# Reading a helical binder against a MOFRL domain, one replacement at a time

K62 was the residue that stood out at this site: a positively charged lysine on a helical face otherwise built largely from small, greasy residues, among them A51, A55, A56, A58, V59 and A63. Around that face lay three other surfaces: a strand patch with L140, L161, L209, V211 and L213; a helix and loop carrying L8, Y11 and I13; and a loop running from L196 to Q203. All of these belong to the target, a MOFRL domain-containing protein from Alphaproteobacteria, of which the sequence here may be a single domain.

Target sequence: MAEARAVLARYGIVPAPEITAALNDSANETLKPGDAKLARSTYKLVATPKASLEAAAAVARKAGYRVDVLGDSLEGEAREVGRFHAEMALDAKRRGERVALLSGGELTVTVSGNGAGGPNQEYALGLTIALDGAPGISALAADTDGIDGGGGKADDPAGALVDPGTLDRARARNLNAAAFLEKNDSTGFFIQAGGLVQCGPTQTNVNDLRVILVEP

The binder was a 65-residue minibinder made of three helices.

Starting design: SKGYSPSTEILYRIFVAVLYFNLMAIPVDELSEEEVEEYERRVEQLEKIVDKYLTPEDLEEVKGL

Modelled complex:
Amino acid sequence: MAEARAVLARYGIVPAPEITAALNDSANETLKPGDAKLARSTYKLVATPKASLEAAAAVARKAGYRVDVLGDSLEGEAREVGRFHAEMALDAKRRGERVALLSGGELTVTVSGNGAGGPNQEYALGLTIALDGAPGISALAADTDGIDGGGGKADDPAGALVDPGTLDRARARNLNAAAFLEKNDSTGFFIQAGGLVQCGPTQTNVNDLRVILVEP
Amino acid sequence: SKGYSPSTEILYRIFVAVLYFNLMAIPVDELSEEEVEEYERRVEQLEKIVDKYLTPEDLEEVKGL
Repeated sequence: MAEARAVLARYGIVPAPEITAALNDSANETLKPGDAKLARSTYKLVATPKASLEAAAAVARKAGYRVDVLGDSLEGEAREVGRFHAEMALDAKRRGERVALLSGGELTVTVSGNGAGGPNQEYALGLTIALDGAPGISALAADTDGIDGGGGKADDPAGALVDPGTLDRARARNLNAAAFLEKNDSTGFFIQAGGLVQCGPTQTNVNDLRVILVEP
Repeated sequence: SKGYSPSTEILYRIFVAVLYFNLMAIPVDELSEEEVEEYERRVEQLEKIVDKYLTPEDLEEVKGL
């Protein structure tokens, strides 16, 4: 209790009003750590997929983007959702919009090859191919637990970052992005083209984060 | 700003802000002593990168949630 308050105060983070009220109620009661009733009450205060995306949205808005939240619980084949979101980003670009497209939800990878990569990296590769080097569009897709896919190693990537130069770097290295996708080897692609996001395990278990930034 | 495009810097700011929010929302009073020690190590590690990626304005926006 006291340690949790001290950590929150040290970082200057003020939780949502409901979370703050619950923390204050716990402090006013002389409950001890490990109380089963208190434990269940405080678990209702953890970040939800929606709350996590609102944190992303807040930063994007402050950076000057209009924010479209596409959903916090998206499902689907990662490469196809990536292609679909690329088409949305390209449409926004054609309209001259400055927008951040945000989404969460765990996507799936249908494995038919022997490569490496989780749903965020495969989403990013599908997005890369569909964007085809379009200027002014960039993206980041990552698992917020710090590990994309089921490998479990601390040095596994969290996801990937995509920018207009990603395909140019791949071409300079004679990489065929579609071939990497067919092999389910999105990790192999981003190792060579750059853009892997590395952060290690985060000790959290909140949704995936996908952000696409469109410049007018 | 160390060779990143402005959009790339914003993407990392958003990602770090989300990681920060998710970590700060953990109900620490539900953790064992060993888990609290690991939590504090992760907080300390994240602190080292917060100044690199987050502005004070970013932190204020996250706090307003």

Helix 1 of the binder did most of the work. Its L11 and F15 packed against the strand patch, I10 reached A63, Y65 and L213, and I14 and F21 lay against the small residues of the target's helix. From helix 2, R42 hydrogen-bonded to the backbone of the target's P201, while E61 on helix 3 formed a salt bridge with K62. Both the structures and the outcomes below were computed, not measured, so every effect on binding is a prediction.

Each trial made its replacement in the baseline, the best design up to that point.

## Trial 1: E38->Q

On the binder's helix 2, E38 packed against Q203 of the target's loop. The replacement, E38->Q, removed a negative charge but kept the side chain's size. The variant was predicted neither to improve nor to impair binding, and the baseline stayed as it was. Q38 held no lasting contact with the target, and the binder settled slightly differently. The contact with Q203 probably contributed little, since losing it carried no visible cost.

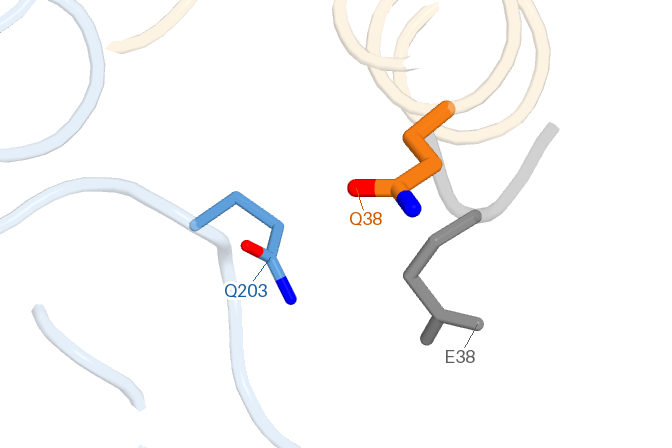
Close-up of E38->Q, with the old side chain in gray, the new one in orange and the target's Q203 in blue. Dashes in these pictures mark polar contacts in a single prediction; the text goes by what most predictions agree on, which may be fewer bonds.

## Trial 2: V36->T

V36, also on helix 2, had no lasting contact with the target. V36->T swapped a greasy side chain for a polar one of similar size. In silico, the variant performed on a par with the baseline, which was kept. T36 made no lasting contact either. A position that touched the target neither before nor after would be expected to have little direct influence, which fits the result.

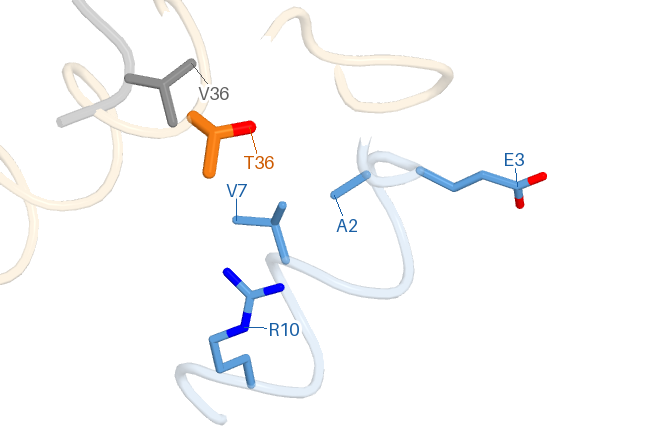
Close-up of V36->T, with the target's A2, E3, V7 and R10 drawn nearby.

## Trial 3: Y12->I

Y12 sat on helix 1, in the thick of the interface, packing against the target's L140, L161 and V197. Y12->I gave up the aromatic ring for a smaller, purely greasy side chain. By the model, the variant was about as likely to bind as the baseline, so nothing was carried forward. I12 made only slight contact with L161, and the binder's T8 lost its own packing there. The contacts alone would suggest a loss; they do not explain why none was predicted.

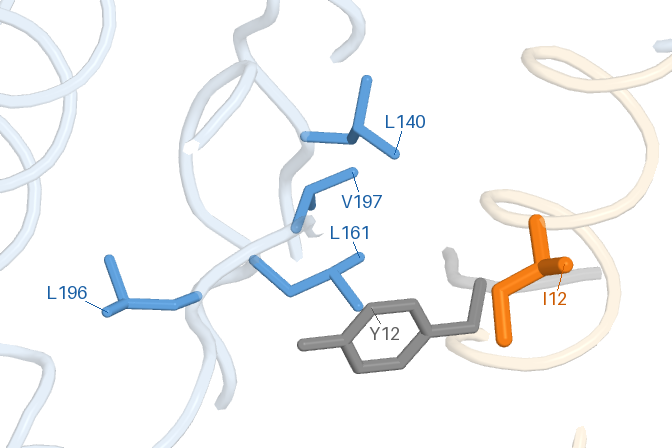
Close-up of Y12->I beside the target's L140, L161, L196 and V197.

## Trial 4: K63->L

Near the end of helix 3, K63 had no lasting contact with the target. K63->L traded its positive charge for a greasy side chain. The computed effect was neither favorable nor unfavorable, and the baseline was unchanged. L63 brushed the target's V14 and L45. Elsewhere, F21 gained packing on L45 and E57 a salt bridge with K62, while D58 lost V59 and L65 lost A55. These gains and losses may have roughly offset each other.

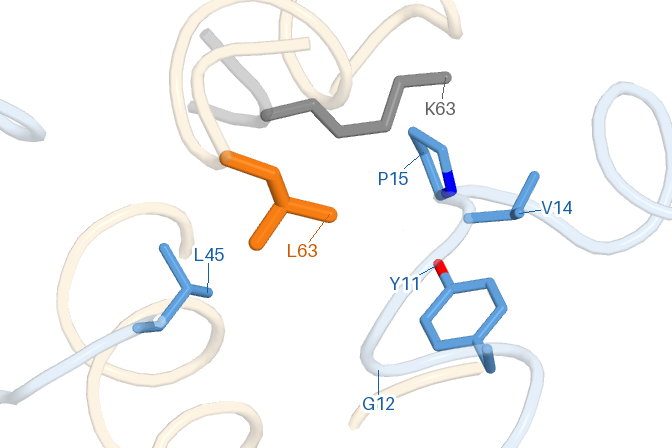
Close-up of K63->L, with the old binder laid onto the new pose and the target's Y11, G12, V14, P15 and L45 drawn.

## Trial 5: F21->R

F21, toward the end of helix 1, packed against the target's A47, A51, S52 and A55. F21->R replaced an aromatic ring with a long, positively charged side chain. The variant outperformed the baseline in silico and became the new baseline. R21 kept only the packing on A55. Meanwhile the binder shifted, and two side chains on helix 2 found new partners in the target's loop: R42 hydrogen-bonded to the backbone of Q203, and Q45 to the backbone of C199. One plausible reason is that a charged side chain tolerates water better than phenylalanine at a position with so few partners, though the new loop contacts may have mattered as much.

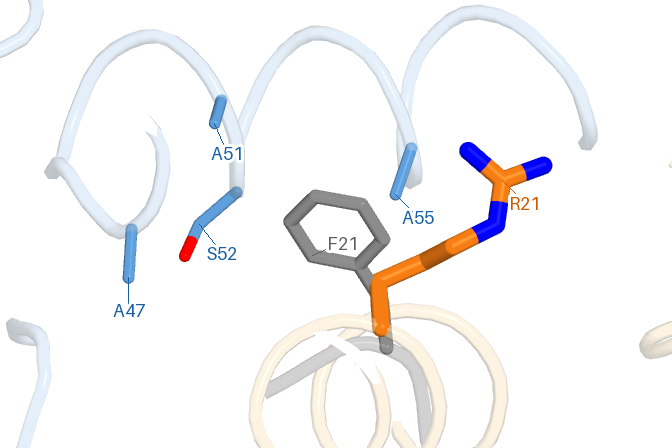
Close-up of F21->R against the target's A47, A51, S52 and A55.

## Trial 6: Y4->W

Y4 lay in the loop before helix 1 and had no lasting contact with the target. Y4->W put a larger aromatic side chain there, in the baseline that now carried R21. The replacement was predicted to impair binding and was not kept. W4 touched nothing on the target, while the binder's Y20 and K63 gained packing on the target's Y11, and V28 on L8. The contacts therefore do not account for the decline.

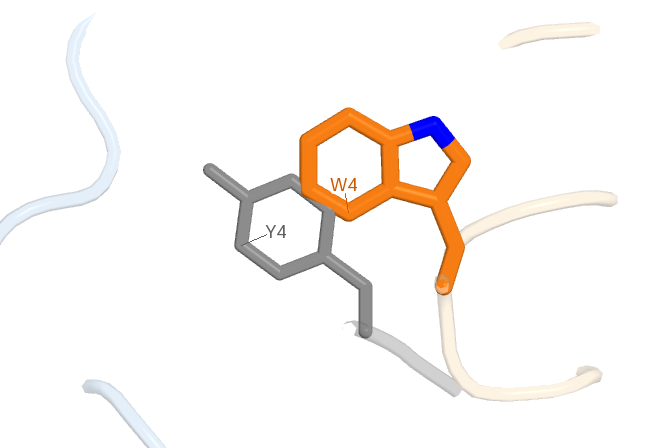
Close-up of Y4->W, where no target residue is close enough to be drawn.

## Trial 7: R42->K

In the baseline, R42 on helix 2 packed against Q203 and hydrogen-bonded to its backbone. R42->K kept the positive charge on a different, slimmer side chain. The variant underperformed in silico, and R42 stayed. K42 turned to P201 and T202, hydrogen-bonding to the backbone of P201. Its neighbors fared less well: Q45 lost its hydrogen bond to the backbone of C199, K52 lost its own to the backbone of Q198, and Y53 lost its packing on V197. The loosened grip on this loop probably explains the decline better than anything K42 itself did.

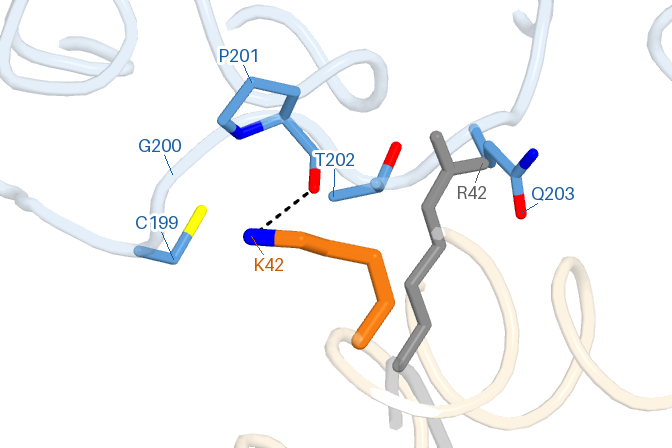
Close-up of R42->K, with the old binder laid onto the new pose and the target's C199, G200, P201, T202 and Q203 drawn.

## Trial 8: L59->W

L59, on helix 3, had no lasting contact with the target. L59->W introduced a large aromatic side chain. This replacement was computed to be favorable, and W59 joined R21 in the baseline. W59 packed against the target's Y11. E61 also gained packing on K62, while L65 lost its own contact with that lysine. Two aromatic side chains can pack well together, so the new contact with Y11 is a reasonable, if unproven, source of the gain.

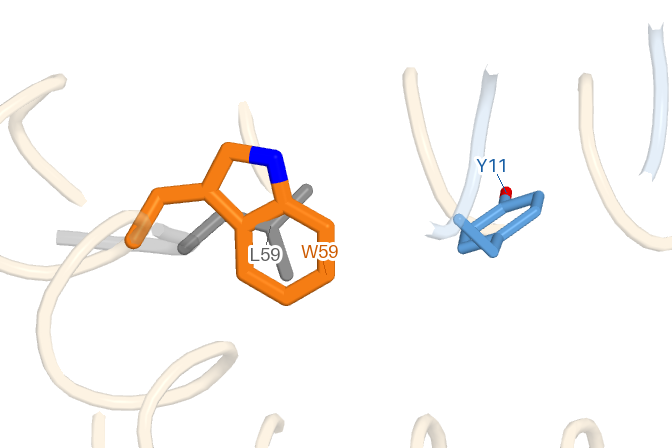
Close-up of L59->W, with the old binder laid onto the new pose and the target's Y11 drawn.

## Trial 9: S7->A

S7, near the start of helix 1, hydrogen-bonded to the target's E215. S7->A removed the hydroxyl group that made this possible. By the model, the variant was no more and no less likely to bind, and S7 was retained. A7 rested only lightly against Y65, S138, L213 and E215. N22 lost its packing on T204, while E61 regained a salt bridge with K62. That salt bridge may have made up for the lost hydrogen bond.

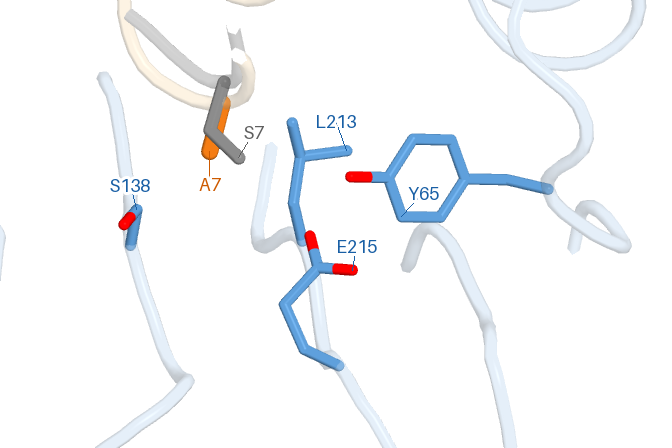
Close-up of S7->A near the target's Y65, S138, L213 and E215.

## Trial 10: R42->K

The same replacement was now made in a baseline that also carried W59. As before, R42 packed against Q203 and hydrogen-bonded to its backbone. This time R42->K was predicted to leave binding about where it was, and the baseline stood. K42 kept both contacts with Q203, and the only loss was N22's packing on A47. Taken with trial 7, this suggests that lysine could serve here as long as the surrounding contacts with the loop survived.

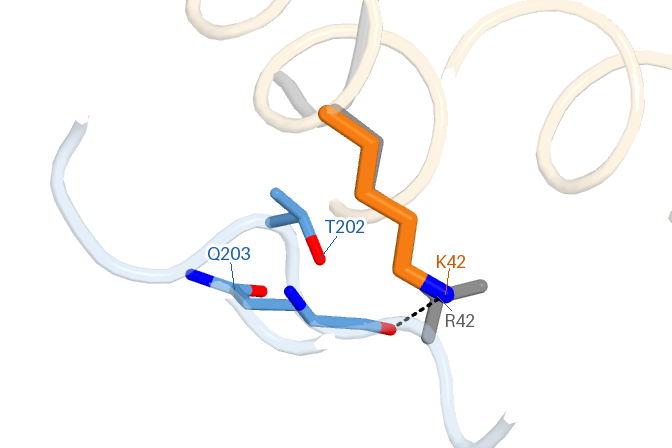
Close-up of R42->K beside the target's T202 and Q203, in the baseline carrying W59.

## Trial 11: K52->R

K52, on helix 2, hydrogen-bonded to the backbone of the target's Q198. K52->R kept the charge and enlarged the side chain. In silico, the variant neither outperformed nor underperformed the baseline, which remained in place. R52 kept the hydrogen bond and added packing on Q198. I14 gained A60 and E61 a salt bridge with K62, but N22 lost both A47 and T204. Since either positively charged side chain could make the key contact, a similar result is unsurprising.

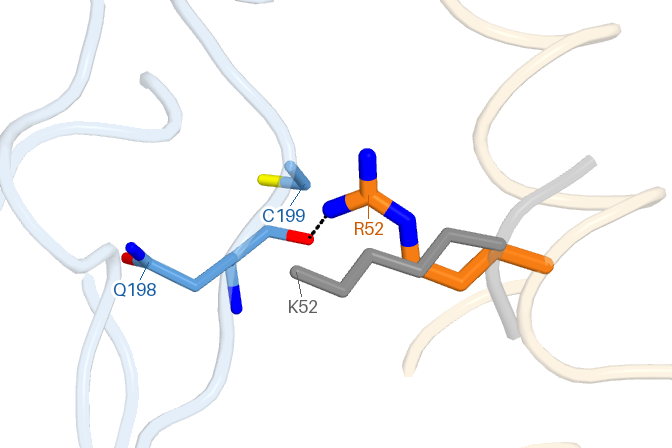
Close-up of K52->R beside the target's Q198 and C199.

## Trial 12: E47->D

E47, on helix 2, formed a salt bridge with the target's R10. E47->D kept the negative charge on a shorter side chain. The computed effect was neutral, and E47 was kept. D47 preserved the salt bridge, and its backbone gained a hydrogen bond to the target's Y11, while N22 lost its packing on T204. The preserved charge pairing with R10 probably accounts for the similar result.

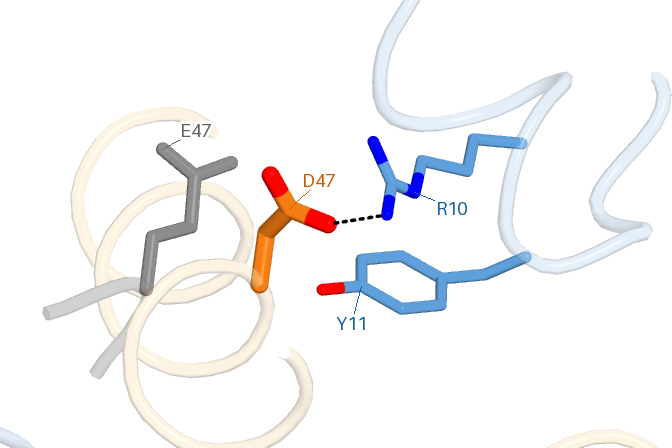
Close-up of E47->D with the target's R10 and Y11.

## Trial 13: Y39->M

Y39, on helix 2, made only light contact with the target's V7. Y39->M exchanged an aromatic side chain for a flexible, greasy one. The variant was less likely to bind, by the model, and Y39 stayed. M39 did pack against L8, and L65 regained K62, but E61 lost its packing on that lysine. The contacts of M39 itself, if anything, improved, so they leave the decline unexplained.

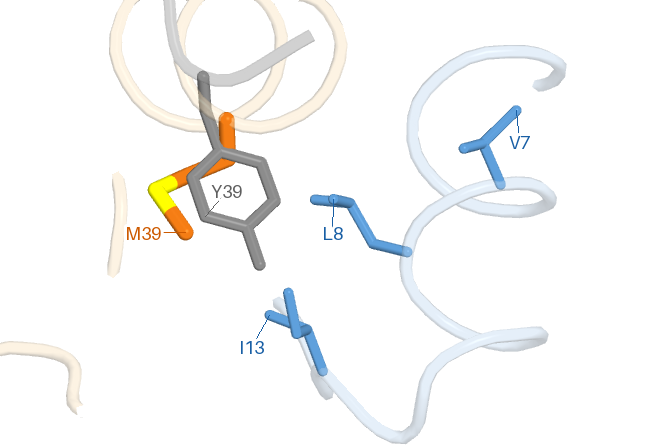
Close-up of Y39->M with the target's V7, L8 and I13.

## Trial 14: I14->A

I14, in the middle of helix 1, packed against the target's A56, V59 and V211. I14->A cut the side chain down to a single methyl group. The replacement was predicted to improve binding, and A14 entered the baseline alongside R21 and W59. A14 kept A56 and V59 but gave up V211. Around it, F15 gained L209, P27 gained L45 and L65 gained A58, while N22 lost T204. A smaller side chain may have let the helices settle closer together, allowing neighboring residues to pack better.

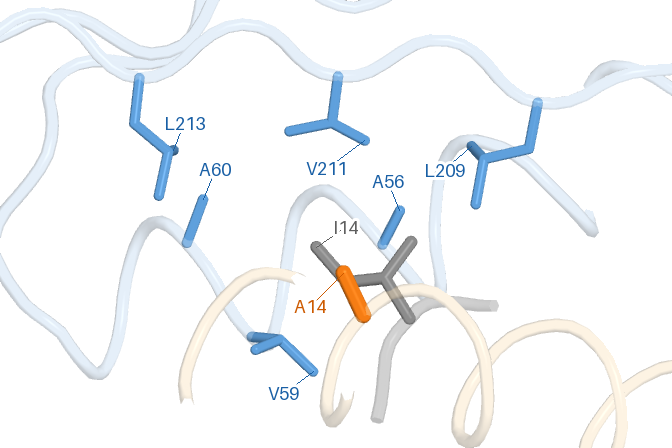
Close-up of I14->A with the target's A56, V59, A60, L209, V211 and L213.

## Trial 15: Y20->H

Y20, on helix 1, packed against the target's Y11. Y20->H replaced it with a smaller, more polar ring. The variant was predicted to bind about as well as the baseline, which was left unchanged. H20 only grazed Y11 and I13. M24 gained packing on G12, and P27 lost L45. The weaker contact with Y11 came at no predicted cost, so the tyrosine was probably not essential here.

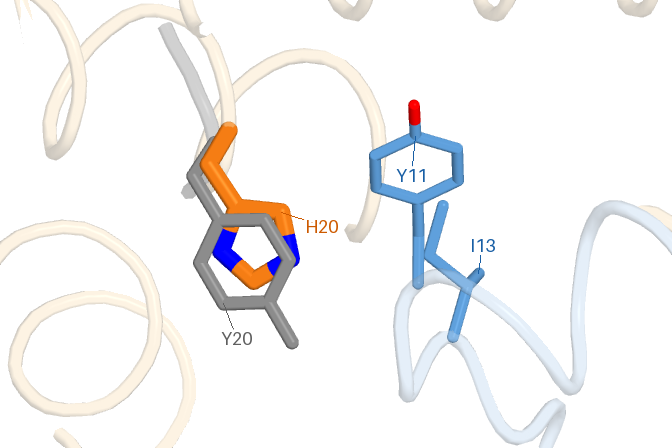
Close-up of Y20->H with the target's Y11 and I13.

## The best design

The best design was the baseline left by trial 14, carrying F21->R, L59->W and I14->A. It was predicted to be far better than the starting design.

Best design: SKGYSPSTEILYRAFVAVLYRNLMAIPVDELSEEEVEEYERRVEQLEKIVDKYLTPEDWEEVKGL

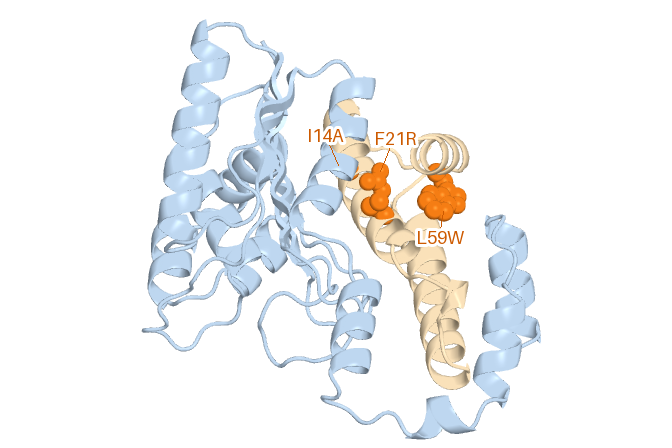
The whole complex, with the target in pale blue, the binder in pale orange, and the side chains that differ from the start (A14, R21 and W59) as orange spheres.

## What this target wanted from a binder

The predictions favored a greasy core on helix 1. In the best design, L11 and F15 covered the target's strand patch, including L140, with I10 beside them at A63, Y65 and L213. These three were never replaced, so their importance is inferred from their contacts alone. At position 12, tyrosine and isoleucine scored alike.

Against the target's small-residue helix, the predictions favored restraint: alanine at 14, facing A56 and V59, and arginine rather than phenylalanine at 21, near A55. Filling every gap with a bulky greasy side chain was not rewarded.

At the loop from Q198 to Q203, they favored polar and positively charged side chains that could hydrogen-bond to the target's backbone: R42, Q45 and K52. Arginine also served at 52. Lysine at 42 was tolerated in one baseline but not in another, so arginine looked safer.

Near the target's Y11, tryptophan at 59 was favored, although its contact with Y11 was no longer among the steady ones in the best design. A negative charge at 47 suited R10, and E61 suited K62.

The predictions advised against tryptophan at 4 and methionine at 39, for reasons the contacts did not reveal. They also cautioned against judging a replacement by its own contacts alone: several gains and losses came with shifts elsewhere in the interface.